Changing a nanobody against the SET domain of PR domain zinc finger protein 1

The surface this nanobody covers is a patch of strands and neighbouring loops on the SET domain of human PR domain zinc finger protein 1, where aromatic rings lie beside positively charged side chains.

Target sequence: PRNLLFKYATNSEEVIGVMSKEYIPKGTRFGPLIGEIYTNDTVPKNANRKYFWRIYSRGELHHFIDGFNEEKSNWMRYVNPAHSPREQNLAACQNGMNIYFYTIKPIPANQELLVWYC

Starting nanobody (VHH): EVQLVESGGGLVQPGGSLRLSCAASGFTLSGSLMSWVRQAPGKGLEWIGRIESDGFTDYNPSLKSLVTISRDNSKNTLYLQMNSLRAEDTATYYCARDDIAHAVSKLQGLRYWGQGTTVTVSS

Predicted structure:
Amino acid sequence: PRNLLFKYATNSEEVIGVMSKEYIPKGTRFGPLIGEIYTNDTVPKNANRKYFWRIYSRGELHHFIDGFNEEKSNWMRYVNPAHSPREQNLAACQNGMNIYFYTIKPIPANQELLVWYC
Amino acid sequence: EVQLVESGGGLVQPGGSLRLSCAASGFTLSGSLMSWVRQAPGKGLEWIGRIESDGFTDYNPSLKSLVTISRDNSKNTLYLQMNSLRAEDTATYYCARDDIAHAVSKLQGLRYWGQGTTVTVSS
């Protein structure tokens, strides 16, 4: 999105985070999260589950969204987790059959986006 | 109404084994992410492990060799098998349903808890 910038490792093209480019109001929605889709029966053997997201329907697991493969995901996979409520500025929530990130406070320009779960 | 009821706790000698049960009602256990957690007297919560809706199990590395999580979907019941028990395994053991969307959370997504079952390992 045009209001965001990638954070890069020093002297590298490796993306290590996501930054605000400009002010972002509270309540802004980003998404949906894009990734490979697995049902309970189609999860690959030895899958790396670090980037798994769960979509629930009627209180039961419907499918996983896997953000591991950078070629089959979007920018949201690079957003780092918050380690405290004070540093958190995004909430990750299911809406419908998708995951969206919502700003929970105004975000000044040039701040890292840090997400925690609903 | 979601309910979780643990059972199978009690007094056990060091070196012994014990299987705890967690009867679930008000939801389908096989469609859920479920964890076992324990709390030793005077200590904080310690995550033991979890079972995914697809059956994959993930354990606290410090406990991995001592515990096995399983379920019986026909009885809607979750199990914790514990072996080679030590005095430090004395704790109240809880099962909990995790509603978190993301895989890395361990304790923060545990929304529905049982009342716990107490295991005492006497030396």

Residues are numbered sequentially along each chain, not by an antibody scheme. At the outset, the binder's CDR1 loop meets target R54 and L61, CDR2 meets target N40, R49, R54 and L61, and CDR3 lies across target W53, R54, Y56, W116 and Y117. Every structure here is computed, and every effect on binding is a model's judgement of the interface rather than a measurement. Each step makes one change to the incumbent, the best design so far.

Step 1. What does Q108W do in CDR3? Prediction: it probably ranks worse, so the starting design stays. The glutamine rests against target W116, whereas the tryptophan cannot be placed reliably, which leaves no contacts to explain the result.

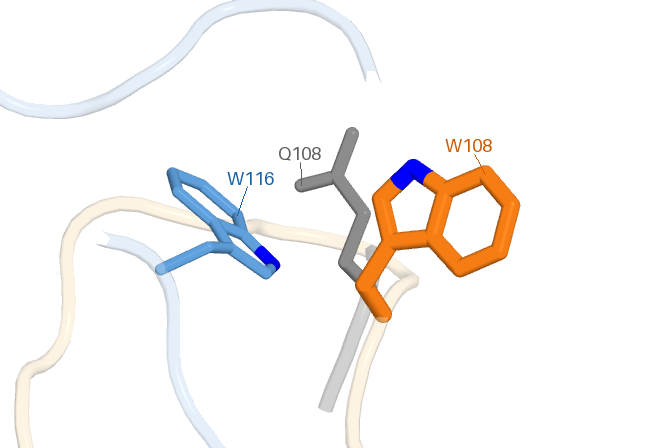
Q108W beside target W116, with the old side chain in gray, the new one in orange and target residues in blue. Each close-up shows one of several predicted models, with close polar atoms joined by dashes; the text goes by what most predictions agree on, which may be fewer bonds.

Step 2. How does S53A, in CDR2, fare? Prediction: the effect is probably negative, and the change is dropped. The serine hydrogen-bonds to target N40 and leans on target L61. Alanine lacks the hydroxyl for that bond, but its modelled position is too uncertain to establish a cause.

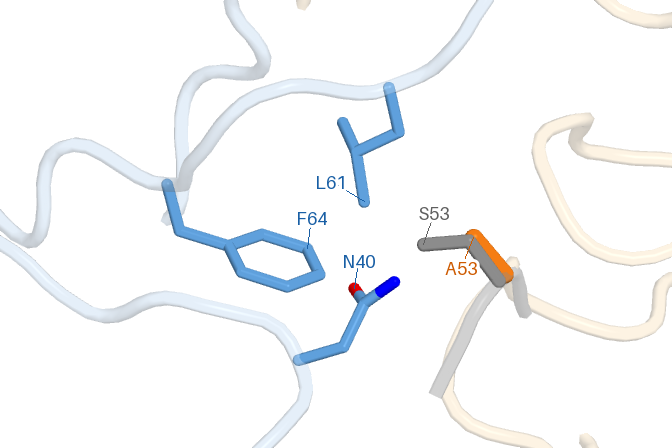
S53A with target N40, L61 and F64.

Step 3. What follows from A101L in CDR3? Prediction: the design ranks better and becomes the incumbent. The alanine touches target W53 and forms a backbone-to-backbone hydrogen bond with target R54. Leucine keeps both and also reaches target Y56, C93 and I99. These largely nonpolar strand residues suit a greasy side chain, which likely fills space that alanine leaves empty.

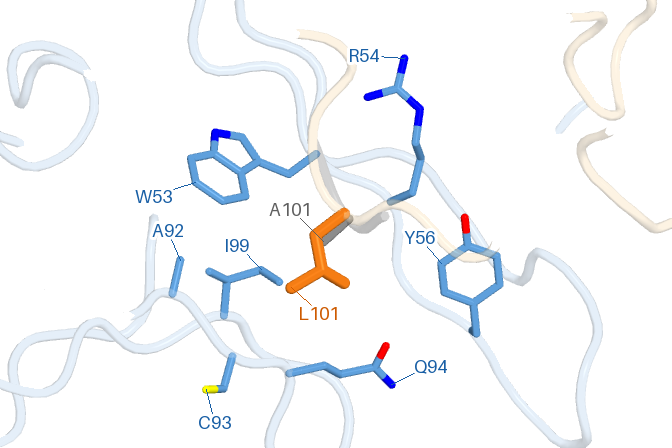
A101L among target W53, R54, Y56, C93 and I99.

Step 4. And D99M, in the same loop? Prediction: binding is greatly improved, and the change is carried forward. The aspartate only grazes target Y56, while methionine settles against target Y56 and G59. Binder R97 also gains contact with target G59 and a hydrogen bond to its backbone. A nonpolar chain plausibly suits this aromatic edge better than a carboxylate, which is costly to strip of water.

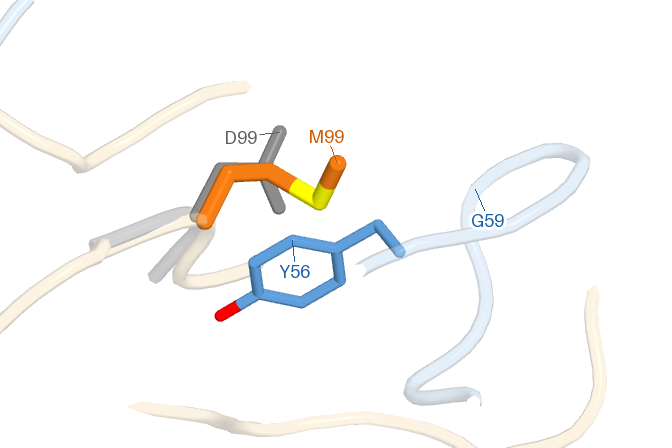
D99M next to target Y56 and G59.

Step 5. What if S53G removes the CDR2 serine's side chain altogether? Prediction: binding is essentially unchanged, and the incumbent stays. Glycine gives up the serine's hydrogen bond to target N40 and its contact with target L61. Binder G31 and L33 also lose their links to that leucine, but the backbones of binder G31 and D54 now bond to target N40, perhaps compensating. The hydroxyl thus seems dispensable, and its loss alone cannot explain the alanine result.

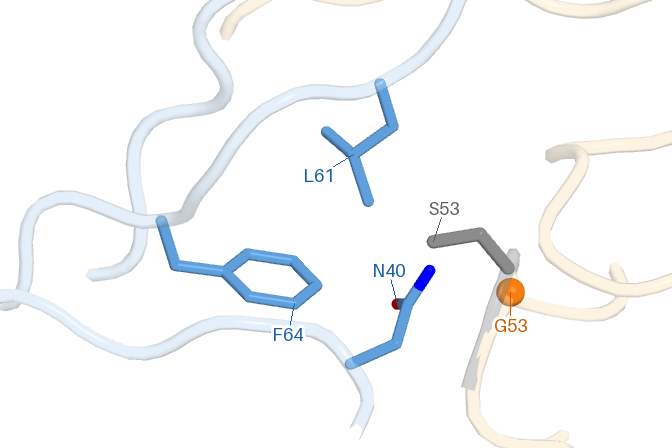
S53G with target N40, L61 and F64.

Step 6. How does CDR3 respond to A103V? Prediction: the design ranks worse, so alanine remains. Alanine just brushes target R54. Valine skims target R49, K50, F52 and R54 without settling on any, although binder S105 gains contact with target Y117. The extra bulk may be awkward for the loop, but the contacts show no clear cause.

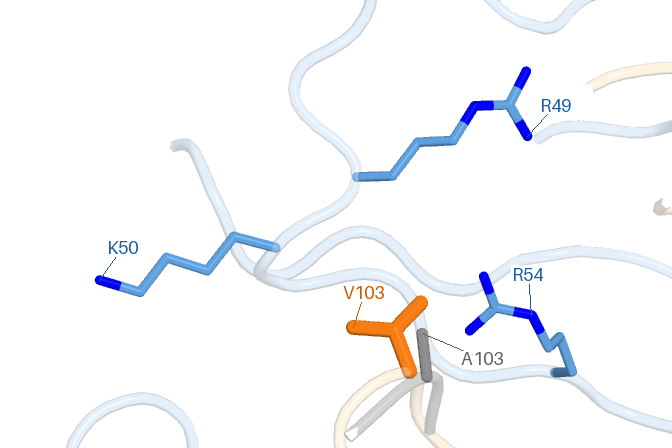
A103V near target R49, K50 and R54.

Step 7. What comes of adding a carbon to CDR3 with V104I? Prediction: the ranking hardly moves, and valine is retained. Both side chains lie against target W116 and Y117, and isoleucine extends to target P81. Among other shifts, binder L101 loses contact with target W53, so gains and losses may cancel.

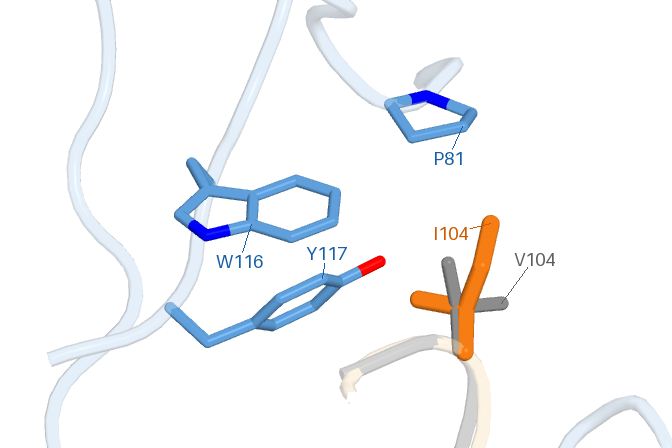
V104I with target P81, W116 and Y117.

Step 8. Where does H102W, also in CDR3, leave the design? Prediction: binding is reduced, and the incumbent holds. Histidine hydrogen-bonds to the backbone of target K50 and sits against target W53 and Y117. Tryptophan keeps all this, adding target P81 and V115 and a backbone hydrogen bond to target Y117. However, its neighbours rearrange, and binder V104 loses that tyrosine. The larger ring may disturb the loop's fit even as it touches more surface.

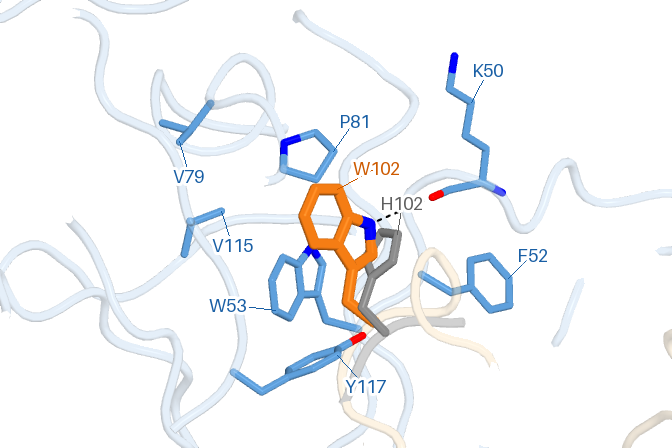
H102W among target K50, W53, P81, V115 and Y117.

Step 9. What about I100W in CDR3? Prediction: the effect is strongly negative, and isoleucine stays. Isoleucine lies along target R54, with a backbone hydrogen bond to target Y56. Tryptophan keeps that bond and adds one to target R54, but its ring lies on target W116 and Y117 instead. Binder L101 loses target W53, binder L33 loses target L61, and binder R50 comes close to target R54. Disrupted packing and repulsion between those arginines could account for the drop.

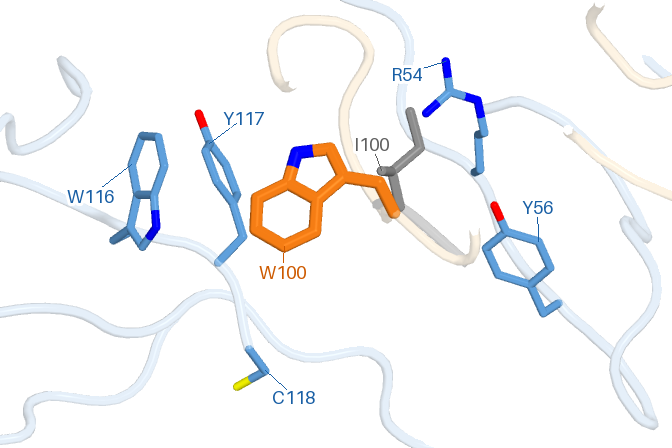
I100W with target R54, Y56, W116 and Y117.

Step 10. What does R97K do at the base of CDR3? Prediction: the design ranks slightly better and takes over as incumbent. Lysine preserves the positive charge and the hydrogen bond to the backbone of target G59, while shedding arginine's packing against that glycine. The contacts do not explain this small gain.

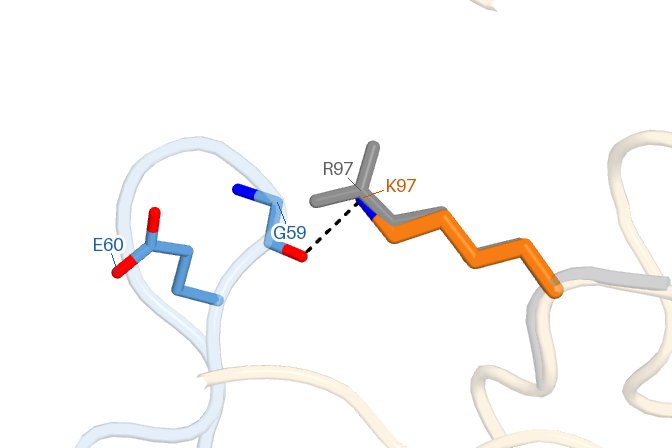
R97K beside target G59 and E60.

Step 11. How does H102R compare with the CDR3 histidine? Prediction: the effect is roughly neutral, and histidine is kept. Arginine retains the bond to the backbone of target K50 and the contacts with target W53 and Y117, and also bonds to the backbone of target F52. Meanwhile binder L33 loses target R54 and binder L101 loses target W53. A flexible hydrogen-bond donor may be easier to accommodate here than tryptophan's rigid double ring.

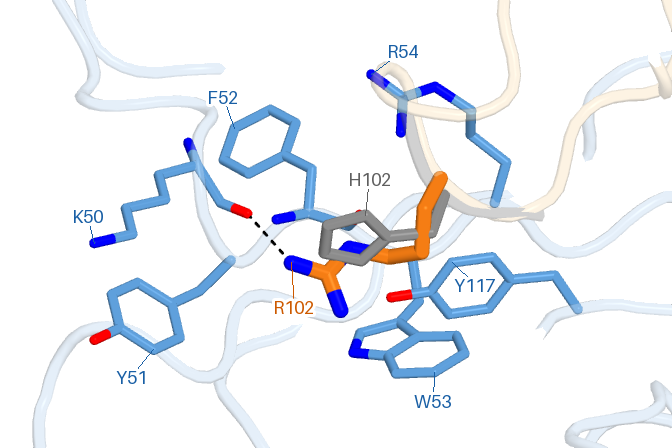
H102R with target K50, F52, W53 and Y117.

Step 12. Back in CDR2, what is the effect of D54Y? Prediction: it ranks worse and is set aside. Aspartate touches target N40 and forms a salt bridge with target R49. Tyrosine spreads over target N40, V43, R49, F52 and F64 but has no charge to pair with the arginine. Binder K97 gains a salt bridge with target E60, while binder G31 and L33 lose contacts. The new interactions apparently fail to repay the lost charge pair and the loosened CDR1.

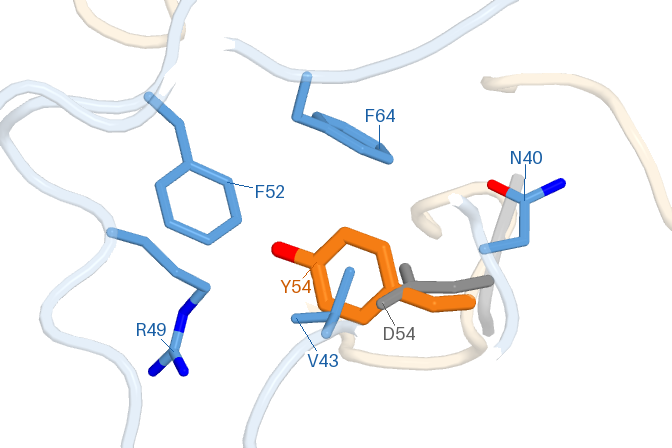
D54Y among target N40, V43, R49, F52 and F64.

Step 13. What happens with L29F in CDR1? Prediction: binding is slightly reduced, so leucine remains. Neither residue makes lasting contact with the target, suggesting an indirect effect through the loop's shape. Binder T28 gains a hydrogen bond to target E60, but binder L33 slips off target R54 and binder S53 off target L61.

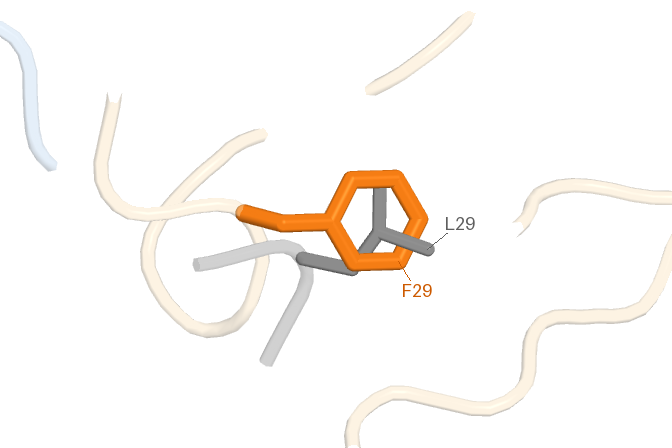
L29F, with no target residue close enough to be drawn.

Step 14. How does A103Y turn out in CDR3? Prediction: the effect is negative, and the incumbent stands. Where alanine grazes target R54, tyrosine rests on target K50. Binder H102 gains a hydrogen bond to target Y117, but binder Q108 loses its hydrogen bond and packing with target W116. Taken with the valine result, this suggests that the position prefers a small residue.

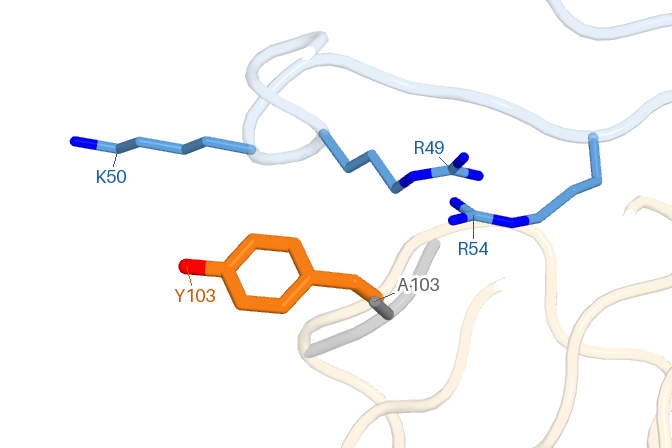
A103Y near target R49, K50 and R54.

Step 15. What does M99L make of the CDR3 contact with target Y56? Prediction: binding is about unchanged, and methionine stays. Leucine still lies against target Y56 but lacks methionine's contact with target G59. Nonpolar contact with the tyrosine therefore seems to be what matters most here.

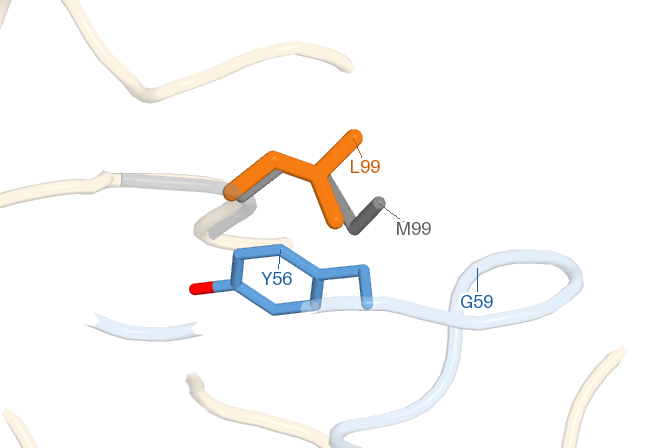
M99L next to target Y56 and G59.

The best design overall carries R97K/D99M/A101L. It ranks far better than the start, and its interface is predicted with confidence.

Final nanobody: EVQLVESGGGLVQPGGSLRLSCAASGFTLSGSLMSWVRQAPGKGLEWIGRIESDGFTDYNPSLKSLVTISRDNSKNTLYLQMNSLRAEDTATYYCAKDMILHAVSKLQGLRYWGQGTTVTVSS

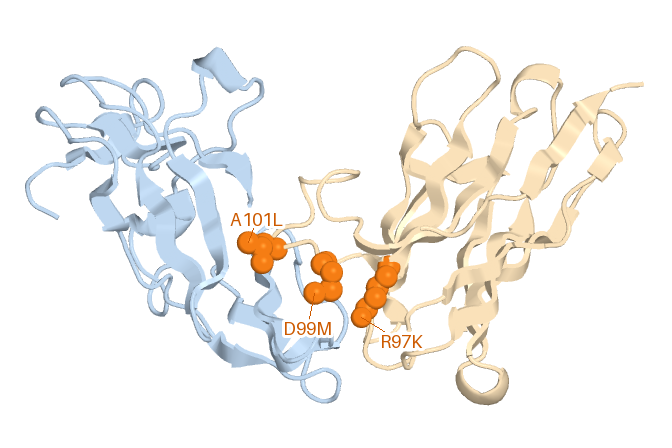
The whole final complex, with the target in pale blue, the binder in pale orange and the side chains of R97K/D99M/A101L as orange spheres.

So what does this target want from a binder? The predictions favor a CDR3 that lays medium-sized nonpolar side chains on the strands: methionine or leucine at binder position 99 against target Y56, and leucine at 101 against target W53, C93 and I99. They also favor isoleucine at binder position 100 along target R54, and valine or isoleucine at 104 on target W116 and Y117. Binder position 102 suits histidine or arginine, which bond to the target backbone while touching its aromatic rings. Lysine has a slight edge at binder position 97, and glutamine is probably worth keeping at 108.

In CDR2, the favored design pairs binder E52 and D54 with target R54 and R49 respectively, though E52 itself is untested, and either serine or glycine serves at binder position 53. The predictions argue against tryptophan at binder position 100 above all, and also against tryptophan at 102, enlarging the alanine at 103 and trading the acid at 54 for tyrosine. On this surface, a bulky side chain that adds contacts can still rank worse, apparently when it unsettles those already in place.